Target, an HTH hxlR-type domain-containing protein: MKEVGKSARGSSTGKPIMVLFDVLGERWSLRILWELSQTRLNFRGLQEKCGNISPTVLNKRLKQFRALNFIDHNSEGYGYTEFGKQLSCHLLALESWANQWAKNQAEGQND

Starting antibody Fv: VH: QITLKESGPTLVKPTQTLTLTCTVSGFSLLGTSVHWIRQPPGKALEWLGVIYFAGGTSYNAAFMSRLTITKDNSKNQVVLTMNNMDPVDTATYYCARTRPLELEFDYWGQGTLVTVSS VL: DIQMTQSPSSLSASVGDRVTITCKASQDIRIGLAWYQQKPGKAPKLLIYDATKRFTGVPDRFSGSGYGTDFTFTISSLQPEDIATYFCQQDTILPWTFGQGTKLEIK

The two are predicted to dock like this:
């Protein structure tokens, strides 16, 4: 009998959210997508923003996002497609929630 | 066994619409993207466009005004529609897939020659 | 669009020879280059991706090198079954573009 948490992973149920979690759960995935929400960046720019990410890992992540149609690549570098901008908006909303969560924990008050 | 096979008319008159069907087997269209590529006689291959596993498309700007790619996941079919055919569109037309999360074409169909002439 | 200039257009070599095919991109594509083999009447097969990585099941005699604009495909010791047309493809910027191909024959 599968545990509820395990059955919620995309590989076993086919739910789109679980597929997305598998992709976004890879190391560096969310960091890269967040950096691209700020501006288009070329490969070198992403390496600099992400610190010690290896070229092999960065290339793999970028190929995954391009294969999913989240991002594209043009003369200005990597950036969100029109489809991917919808995902970017959701990621920025999570950032706002995370900032409020951190304030509440640090102060022990409703903010 | 993973296969792709192109089918449709082999002769089309100028101004007519071409419809080609790529029938796939051995994999699910829910997990992969399928591309259309063509090769005019004696020339390099030309990428036409892609339908992603989630149903979105990207097209080569040179063709996008007359090109539509659709799919039916339950029938394992990807359909290319290309309007207003011209003799310069004579080519062998291929469908090819990528795995999810990859960009390289790991499997191709055998191709079908489409001739456009009056 | 990124133009891919492949040379030579045809090549004859003997079994055991080292074969080299080049591909030049009109713009910097970093490592976004693949090499394919196509035998007459058959579907193309992927050999090399990301400029240097062998695809699964591809023999060690096939290799790729290069970065940026200049790329090389090598067969270290030509075998009779390697008769085919070989072509490069860039996957860095849409539309993806292909080299014209190199027809390889055995003497």
């Amino acid at each position: 009998m599968k545990e509820v948490g395990k059955s919620a992973r995309g590989s076993s149920t086919g739910k789109p959210i679980m597929v997305l979690f598998d992709v976004l759960g890879e190391r560096w995935s969310l960091r890269i997508l967040w950096e691209l929400s700020q501006t288009r960046l070329n490969f070198r720019g992403l390496q600099e923003k992400c610190g010690n990410i290896s070229p092999t890992v960065l290339n793999k992540r970028l190929k995954q996002f391009r294969a999913l149609n989240f991002i594209d690549h043009n003369s200005e570098g990597y950036g969100y497609t029109e489809f991917g901008k919808q995902l970017s908006c959701h990621l920025l909303a999570l950032e706002s929630w995370a900032n409020q969560w951190a304030k509440n924990q640090a102060e022990g008050q409703n903010d | 066994q993973i296969t792709l096979k192109e089918s449709g008319p082999t002769l089309v008159k100028p101004t007519q619409t071409l419809t080609l069907t790529c029938t796939v087997s051995g994999f699910s269209l829910l997990g992969t993207s399928v591309h259309w590529i063509r090769q005019p006689p004696g020339k390099a291959l030309e990428w036409l466009g892609v339908i992603y596993f989630a149903g979105g498309t990207s097209y080569n700007a040179a063709f996008m005004s007359r090109l539509t790619i659709t799919k039916d996941n339950s029938k394992n079919q990807v359909v290319l529609t290309m309007n207003n055919m011209d003799p310069v569109d004579t080519a062998t037309y291929y469908c090819a897939r990528t795995r999810p999360l990859e960009l390289e074409f790991d499997y191709w169909g055998q191709g079908t020659l489409v001739t456009v002439s009056s | 669009d990124i133009q891919m200039t492949q040379s030579p257009s045809s090549l004859s070599a003997s079994v055991g020879d080292r074969v080299t095919i080049t591909c030049k991109a009109s713009q910097d594509i970093r490592i976004g280059l693949a090499w394919y083999q196509q035998k007459p009447g058959k579907a193309p097969k992927l050999l090399i991706y990301d400029a240097t990585k062998r695809f699964t099941g591809v023999p060690d005699r096939f290799s790729g090198s290069g970065y940026g604009t200049d790329f090389t495909f090598t067969i270290s010791s030509l075998q009779p079954e390697d008769i085919a047309t070989y072509f490069c493809q860039q996957d860095t910027i849409l539309p993806w573009t292909f080299g014209q191909g190199t027809k390889l024959e055995i003497k």

The site comprised target Phe43, Asn59, Lys63, Gln64, Arg66, Ala67, Leu68 and Phe83 in helices, His73 and Tyr78 in strands, and Lys2, Glu3, Val4, Asn69, Asn74 and Ser75 in loops. Antibody residues are marked HC (heavy chain) or LC (light chain), and numbered residues without either mark belong to the target. Numbering runs sequentially along each chain and follows no antibody scheme. All structures were computed, and every effect on binding is a prediction rather than a measurement.

In the starting model, target Lys63 formed salt bridges with HC Glu102 and HC Glu104 of CDR-H3 and with LC Asp50 of CDR-L2. Nearby, HC Leu103 lay against Lys63, Arg66 and Ala67, while HC Leu101 and HC Phe53 met Leu68 and HC Tyr52 met Asn69. CDR-L1 rested on Phe43 and Asn59, and CDR-L3 engaged Arg66, His73 and Asn74. This design was the first baseline, the running best from which each variant was made and against which it was compared.

Round 1 introduced HC E102I in CDR-H3, and the variant ranked far lower than the baseline. The glutamate had paired with target Lys63, whereas the isoleucine variant could not be placed reliably on the target. A branched hydrocarbon offers the lysine's ammonium group neither a countercharge nor a hydrogen bond, which may account for the loss.

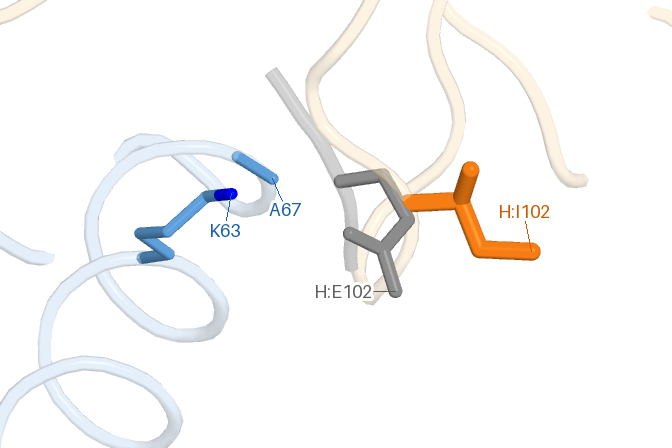
HC E102I laid onto the earlier design's pose, with the old side chain in gray, the new one in orange, and target Lys63 and Ala67 in blue. Each close-up shows one of several predicted models, with close polar atoms joined by dashes; the text goes by what most predictions agree on, which may be fewer bonds.

In round 2, HC E102R gave a poorer predicted binder. Arginine put a positive charge close to target Lys63 where a salt bridge had been, and the bridge from HC Glu104 to that lysine also disappeared. Repulsion probably unsettled the surrounding acidic cluster.

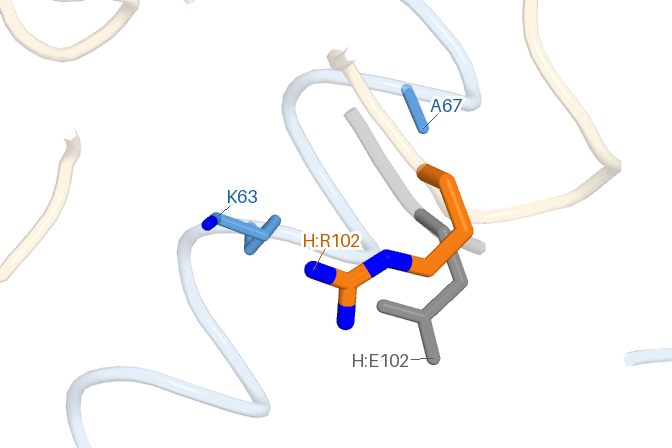
HC E102R beside target Lys63 and Ala67.

Round 3 tested HC E102Q, which ranked about level with the baseline and was not kept. A hydrogen bond to target Lys63 replaced the salt bridge. Glutamine has the reach of glutamate without its charge, so a neutral hydrogen-bond acceptor appeared sufficient here, perhaps because other acidic residues still flanked the lysine.

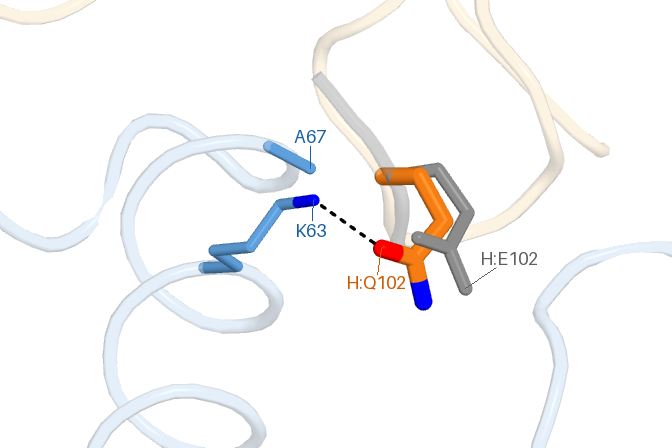
HC E102Q with target Lys63 and Ala67.

The framework change LC Y49E, in round 4, left the ranking essentially unchanged. The tyrosine had only grazed target Lys63, and the glutamate made no lasting contact with the target. Little seemed to be lost or gained at this peripheral position, and the baseline kept its tyrosine.

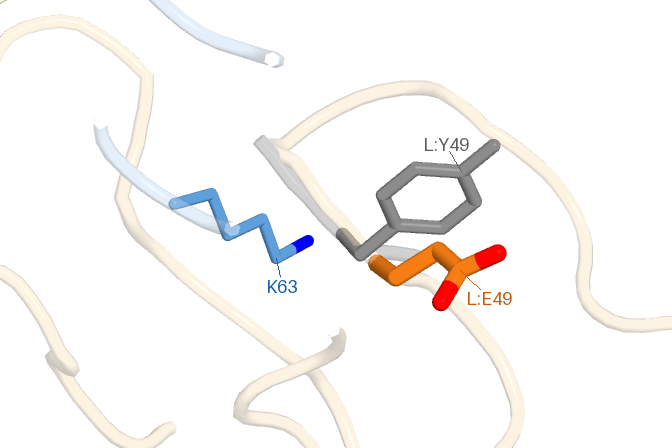
LC Y49E and target Lys63.

With HC L101F in round 5, the design ranked lower. This CDR-H3 leucine had rested on target Leu68. Phenylalanine kept that contact and reached Val4 and Val23, while HC Glu102 gained packing against Lys63. The added contacts did not explain the decline, although the rigid ring may have been awkward to accommodate.

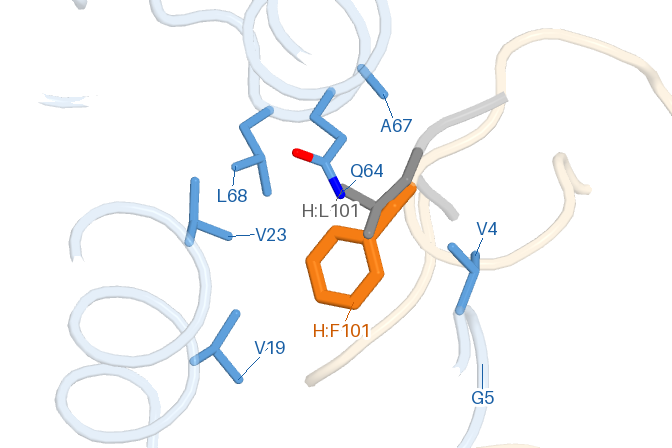
HC L101F among target Val4, Val23, Leu68 and nearby residues.

Round 6 brought HC G56Q into CDR-H2 and yielded a better predicted binder. Glycine had made no consistent contact, but the glutamine extended to target Phe83. Its methylene groups and flat amide can lie against an aromatic ring while the polar atoms stay accessible to water, a plausible source of the gain. The change was carried into the baseline.

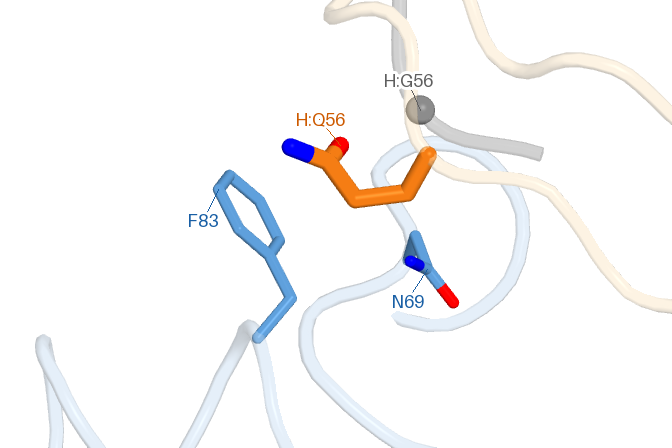
HC G56Q near target Asn69 and Phe83.

In round 7, HC L103I ranked far below the new baseline. The leucine, in CDR-H3, had nestled against target Lys63, Arg66 and Ala67, and with isoleucine no dependable binding arrangement emerged. Because the two residues are isomers, the result pointed to shape: branching next to the backbone may have spoiled the fit against the helix or altered the loop.

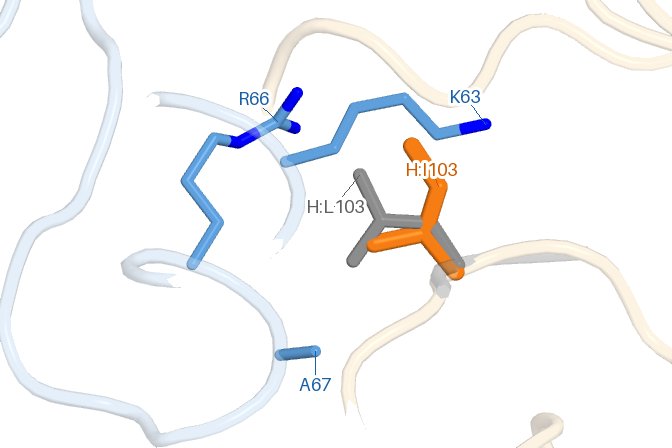
HC L103I superimposed on the earlier design's pose, with target Lys63, Arg66 and Ala67.

Round 8 made the change HC Q56V, producing a much poorer predicted binder. Valine touched target Phe83, as glutamine had, so the contacts left the difference unexplained. A short, β-branched residue may suit this part of CDR-H2 less well than a long, flexible one. Glutamine stayed.

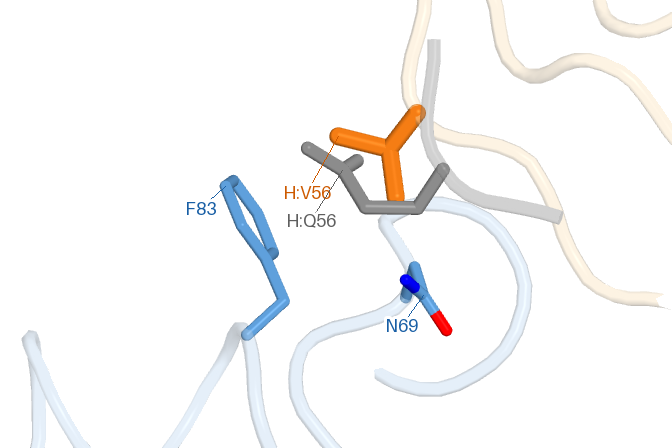
HC Q56V near target Asn69 and Phe83.

HC L101E followed in round 9 and ranked far lower. In the baseline the leucine lay against target Lys2 and Leu68, but the position of the variant on the target was uncertain. Bringing a carboxylate up to nonpolar Leu68 probably cost more in lost hydration than any attraction to Lys2 could repay.

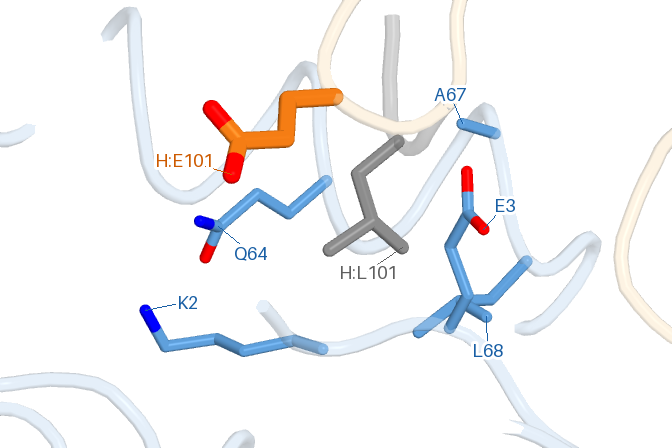
HC L101E laid onto the earlier design's pose, with target Lys2, Glu3, Gln64, Ala67 and Leu68.

In round 10, the CDR-L3 change LC T92D ranked higher. Threonine had made backbone hydrogen bonds to target Arg66 and His73 and had also leaned on His73. Aspartate preserved the backbone bonds and exchanged the packing for a further hydrogen bond to the histidine. That bond, possibly helped by a negative charge near Arg66, was the likely benefit. The baseline now carried HC G56Q + LC T92D.

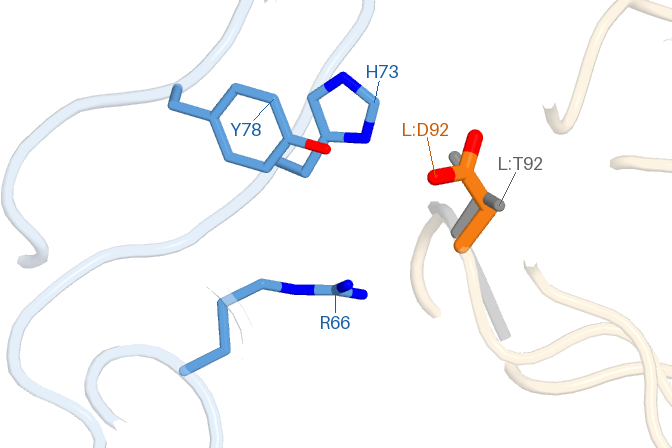
LC T92D with target Arg66, His73 and Tyr78.

Round 11 tested LC L94Q, with no appreciable effect on the ranking. Neither leucine nor glutamine at this CDR-L3 position engaged the target steadily, which was consistent with a side chain lying outside the interface. The change was not adopted.

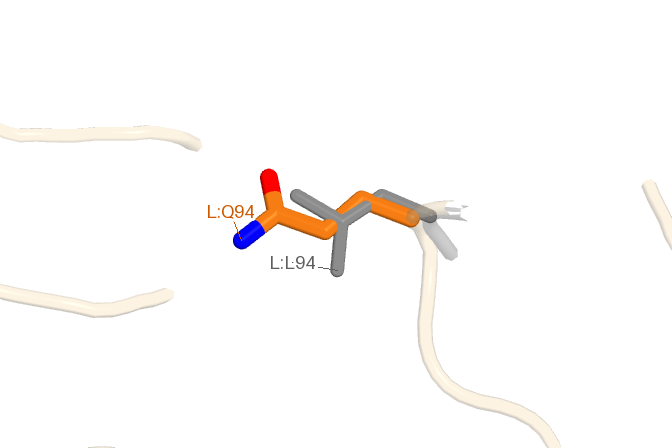
LC L94Q, with no target residue close enough to be drawn.

Round 12 applied HC E102Q to the updated baseline, and the two ranked about equally. As in round 3, the salt bridge with target Lys63 became a hydrogen bond. Tolerance of the neutral amide thus held alongside the retained changes, and glutamate remained in place.

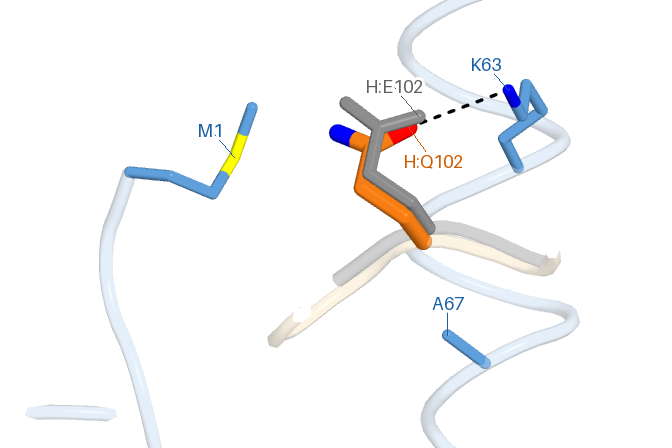
HC E102Q with target Met1, Lys63 and Ala67.

In round 13, HC E102D gave a comparable predicted binder. The shorter aspartate still formed the salt bridge with target Lys63, and LC Asp50 gained a hydrogen bond to Asn59 without evident benefit. Glutamate, aspartate and glutamine all offer the lysine a side-chain oxygen, while isoleucine and arginine do not, suggesting that this was the feature the position needed. The baseline was unchanged.

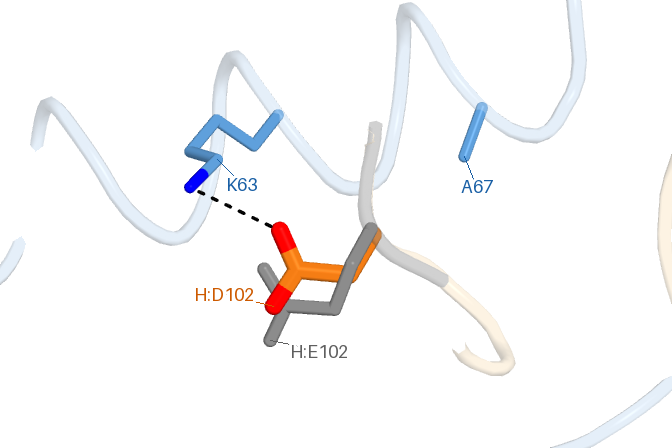
HC E102D beside target Lys63 and Ala67.

Round 14 introduced HC L101Y, which ranked on a par with the baseline. Where leucine had touched target Leu68, tyrosine lay against Lys2, Val23, Gln64 and Leu68 and hydrogen-bonded to the backbone of Lys2. Given the result with phenylalanine, that bond may have offset a cost of fitting the ring. The broader contact brought no net advantage, and leucine was retained.

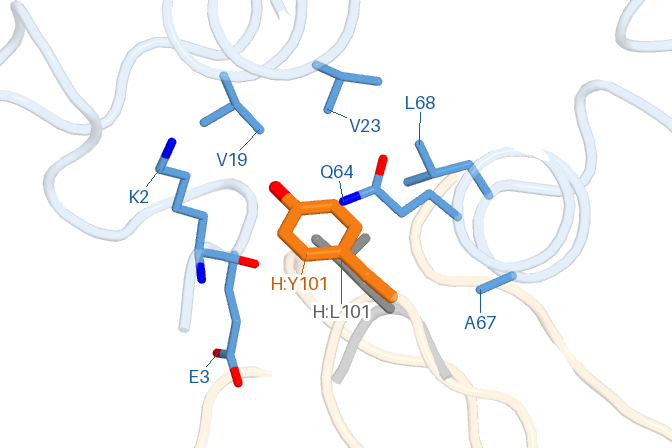
HC L101Y among target Lys2, Val23, Gln64, Leu68 and nearby residues.

With LC I31D in round 15, the design was a poorer predicted binder. The CDR-L1 isoleucine had rested on target Asn59, whereas aspartate hydrogen-bonded to it and formed a salt bridge with Lys63. Elsewhere HC Leu101 gained contact with Val23, but HC Glu102 and HC Glu104 lost their bridges to Lys63, and LC Ile93 lost contact with Asn74. The new carboxylate seemed to compete for a lysine that was already well paired.

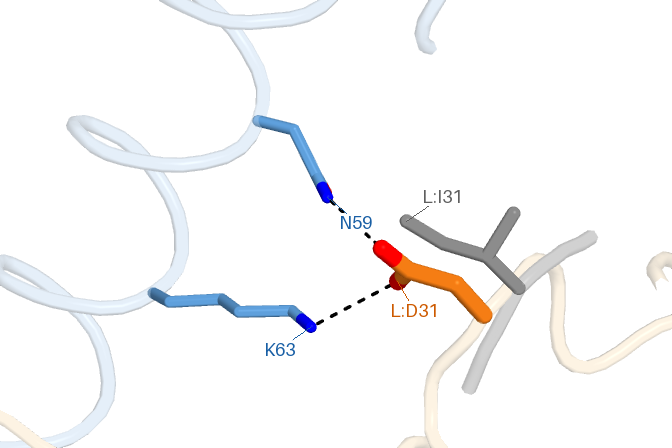
LC I31D with target Asn59 and Lys63.

Round 16 tested LC D92K, which ranked far lower. Aspartate had been hydrogen-bonded to target Arg66 and His73, and the lysine variant yielded no trustworthy model of the complex. A long, positive side chain was probably repelled by Arg66 and could not accept a hydrogen bond from His73. Aspartate was kept.

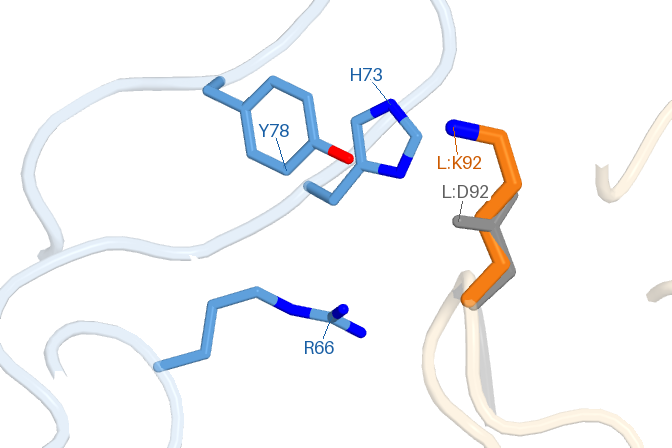
LC D92K superimposed on the earlier design's pose, with target Arg66, His73 and Tyr78.

The best design overall was HC G56Q + LC T92D: VH: QITLKESGPTLVKPTQTLTLTCTVSGFSLLGTSVHWIRQPPGKALEWLGVIYFAGQTSYNAAFMSRLTITKDNSKNQVVLTMNNMDPVDTATYYCARTRPLELEFDYWGQGTLVTVSS VL: DIQMTQSPSSLSASVGDRVTITCKASQDIRIGLAWYQQKPGKAPKLLIYDATKRFTGVPDRFSGSGYGTDFTFTISSLQPEDIATYFCQQDDILPWTFGQGTKLEIK

It ranked far higher than the starting antibody, and its interface was predicted with moderate confidence. Beyond the contacts at the changed positions, its model preserved the original interactions and also showed HC Phe53 against target Val4 and HC Pro100 against Glu3.

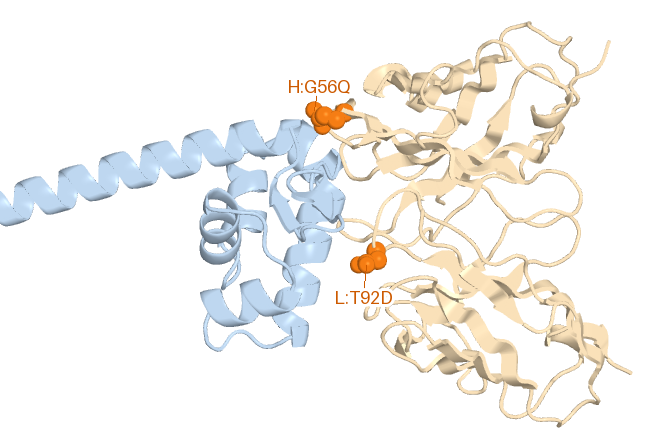
The whole final complex, with the target in pale blue, the antibody in pale orange, and the side chains that differ from the start as orange spheres.

Taken together, the predictions favored a binder that surrounded target Lys63 with HC Glu104, LC Asp50 and an acid or amide at HC position 102. Beside that cluster they favored leucine at HC position 103, against Lys63, Arg66 and Ala67, and leucine or tyrosine at HC position 101, against Leu68. The gains came from glutamine at HC position 56, reaching Phe83, and aspartate at LC position 92, bonding to His73 beside Arg66. LC positions 49 and 94 were indifferent to the changes tried. The predictions disfavored positive charge facing Lys63 or Arg66, a carboxylate or phenylalanine at HC position 101, a competing acid at LC position 31, and the β-branched residues tried at HC positions 56, 102 and 103.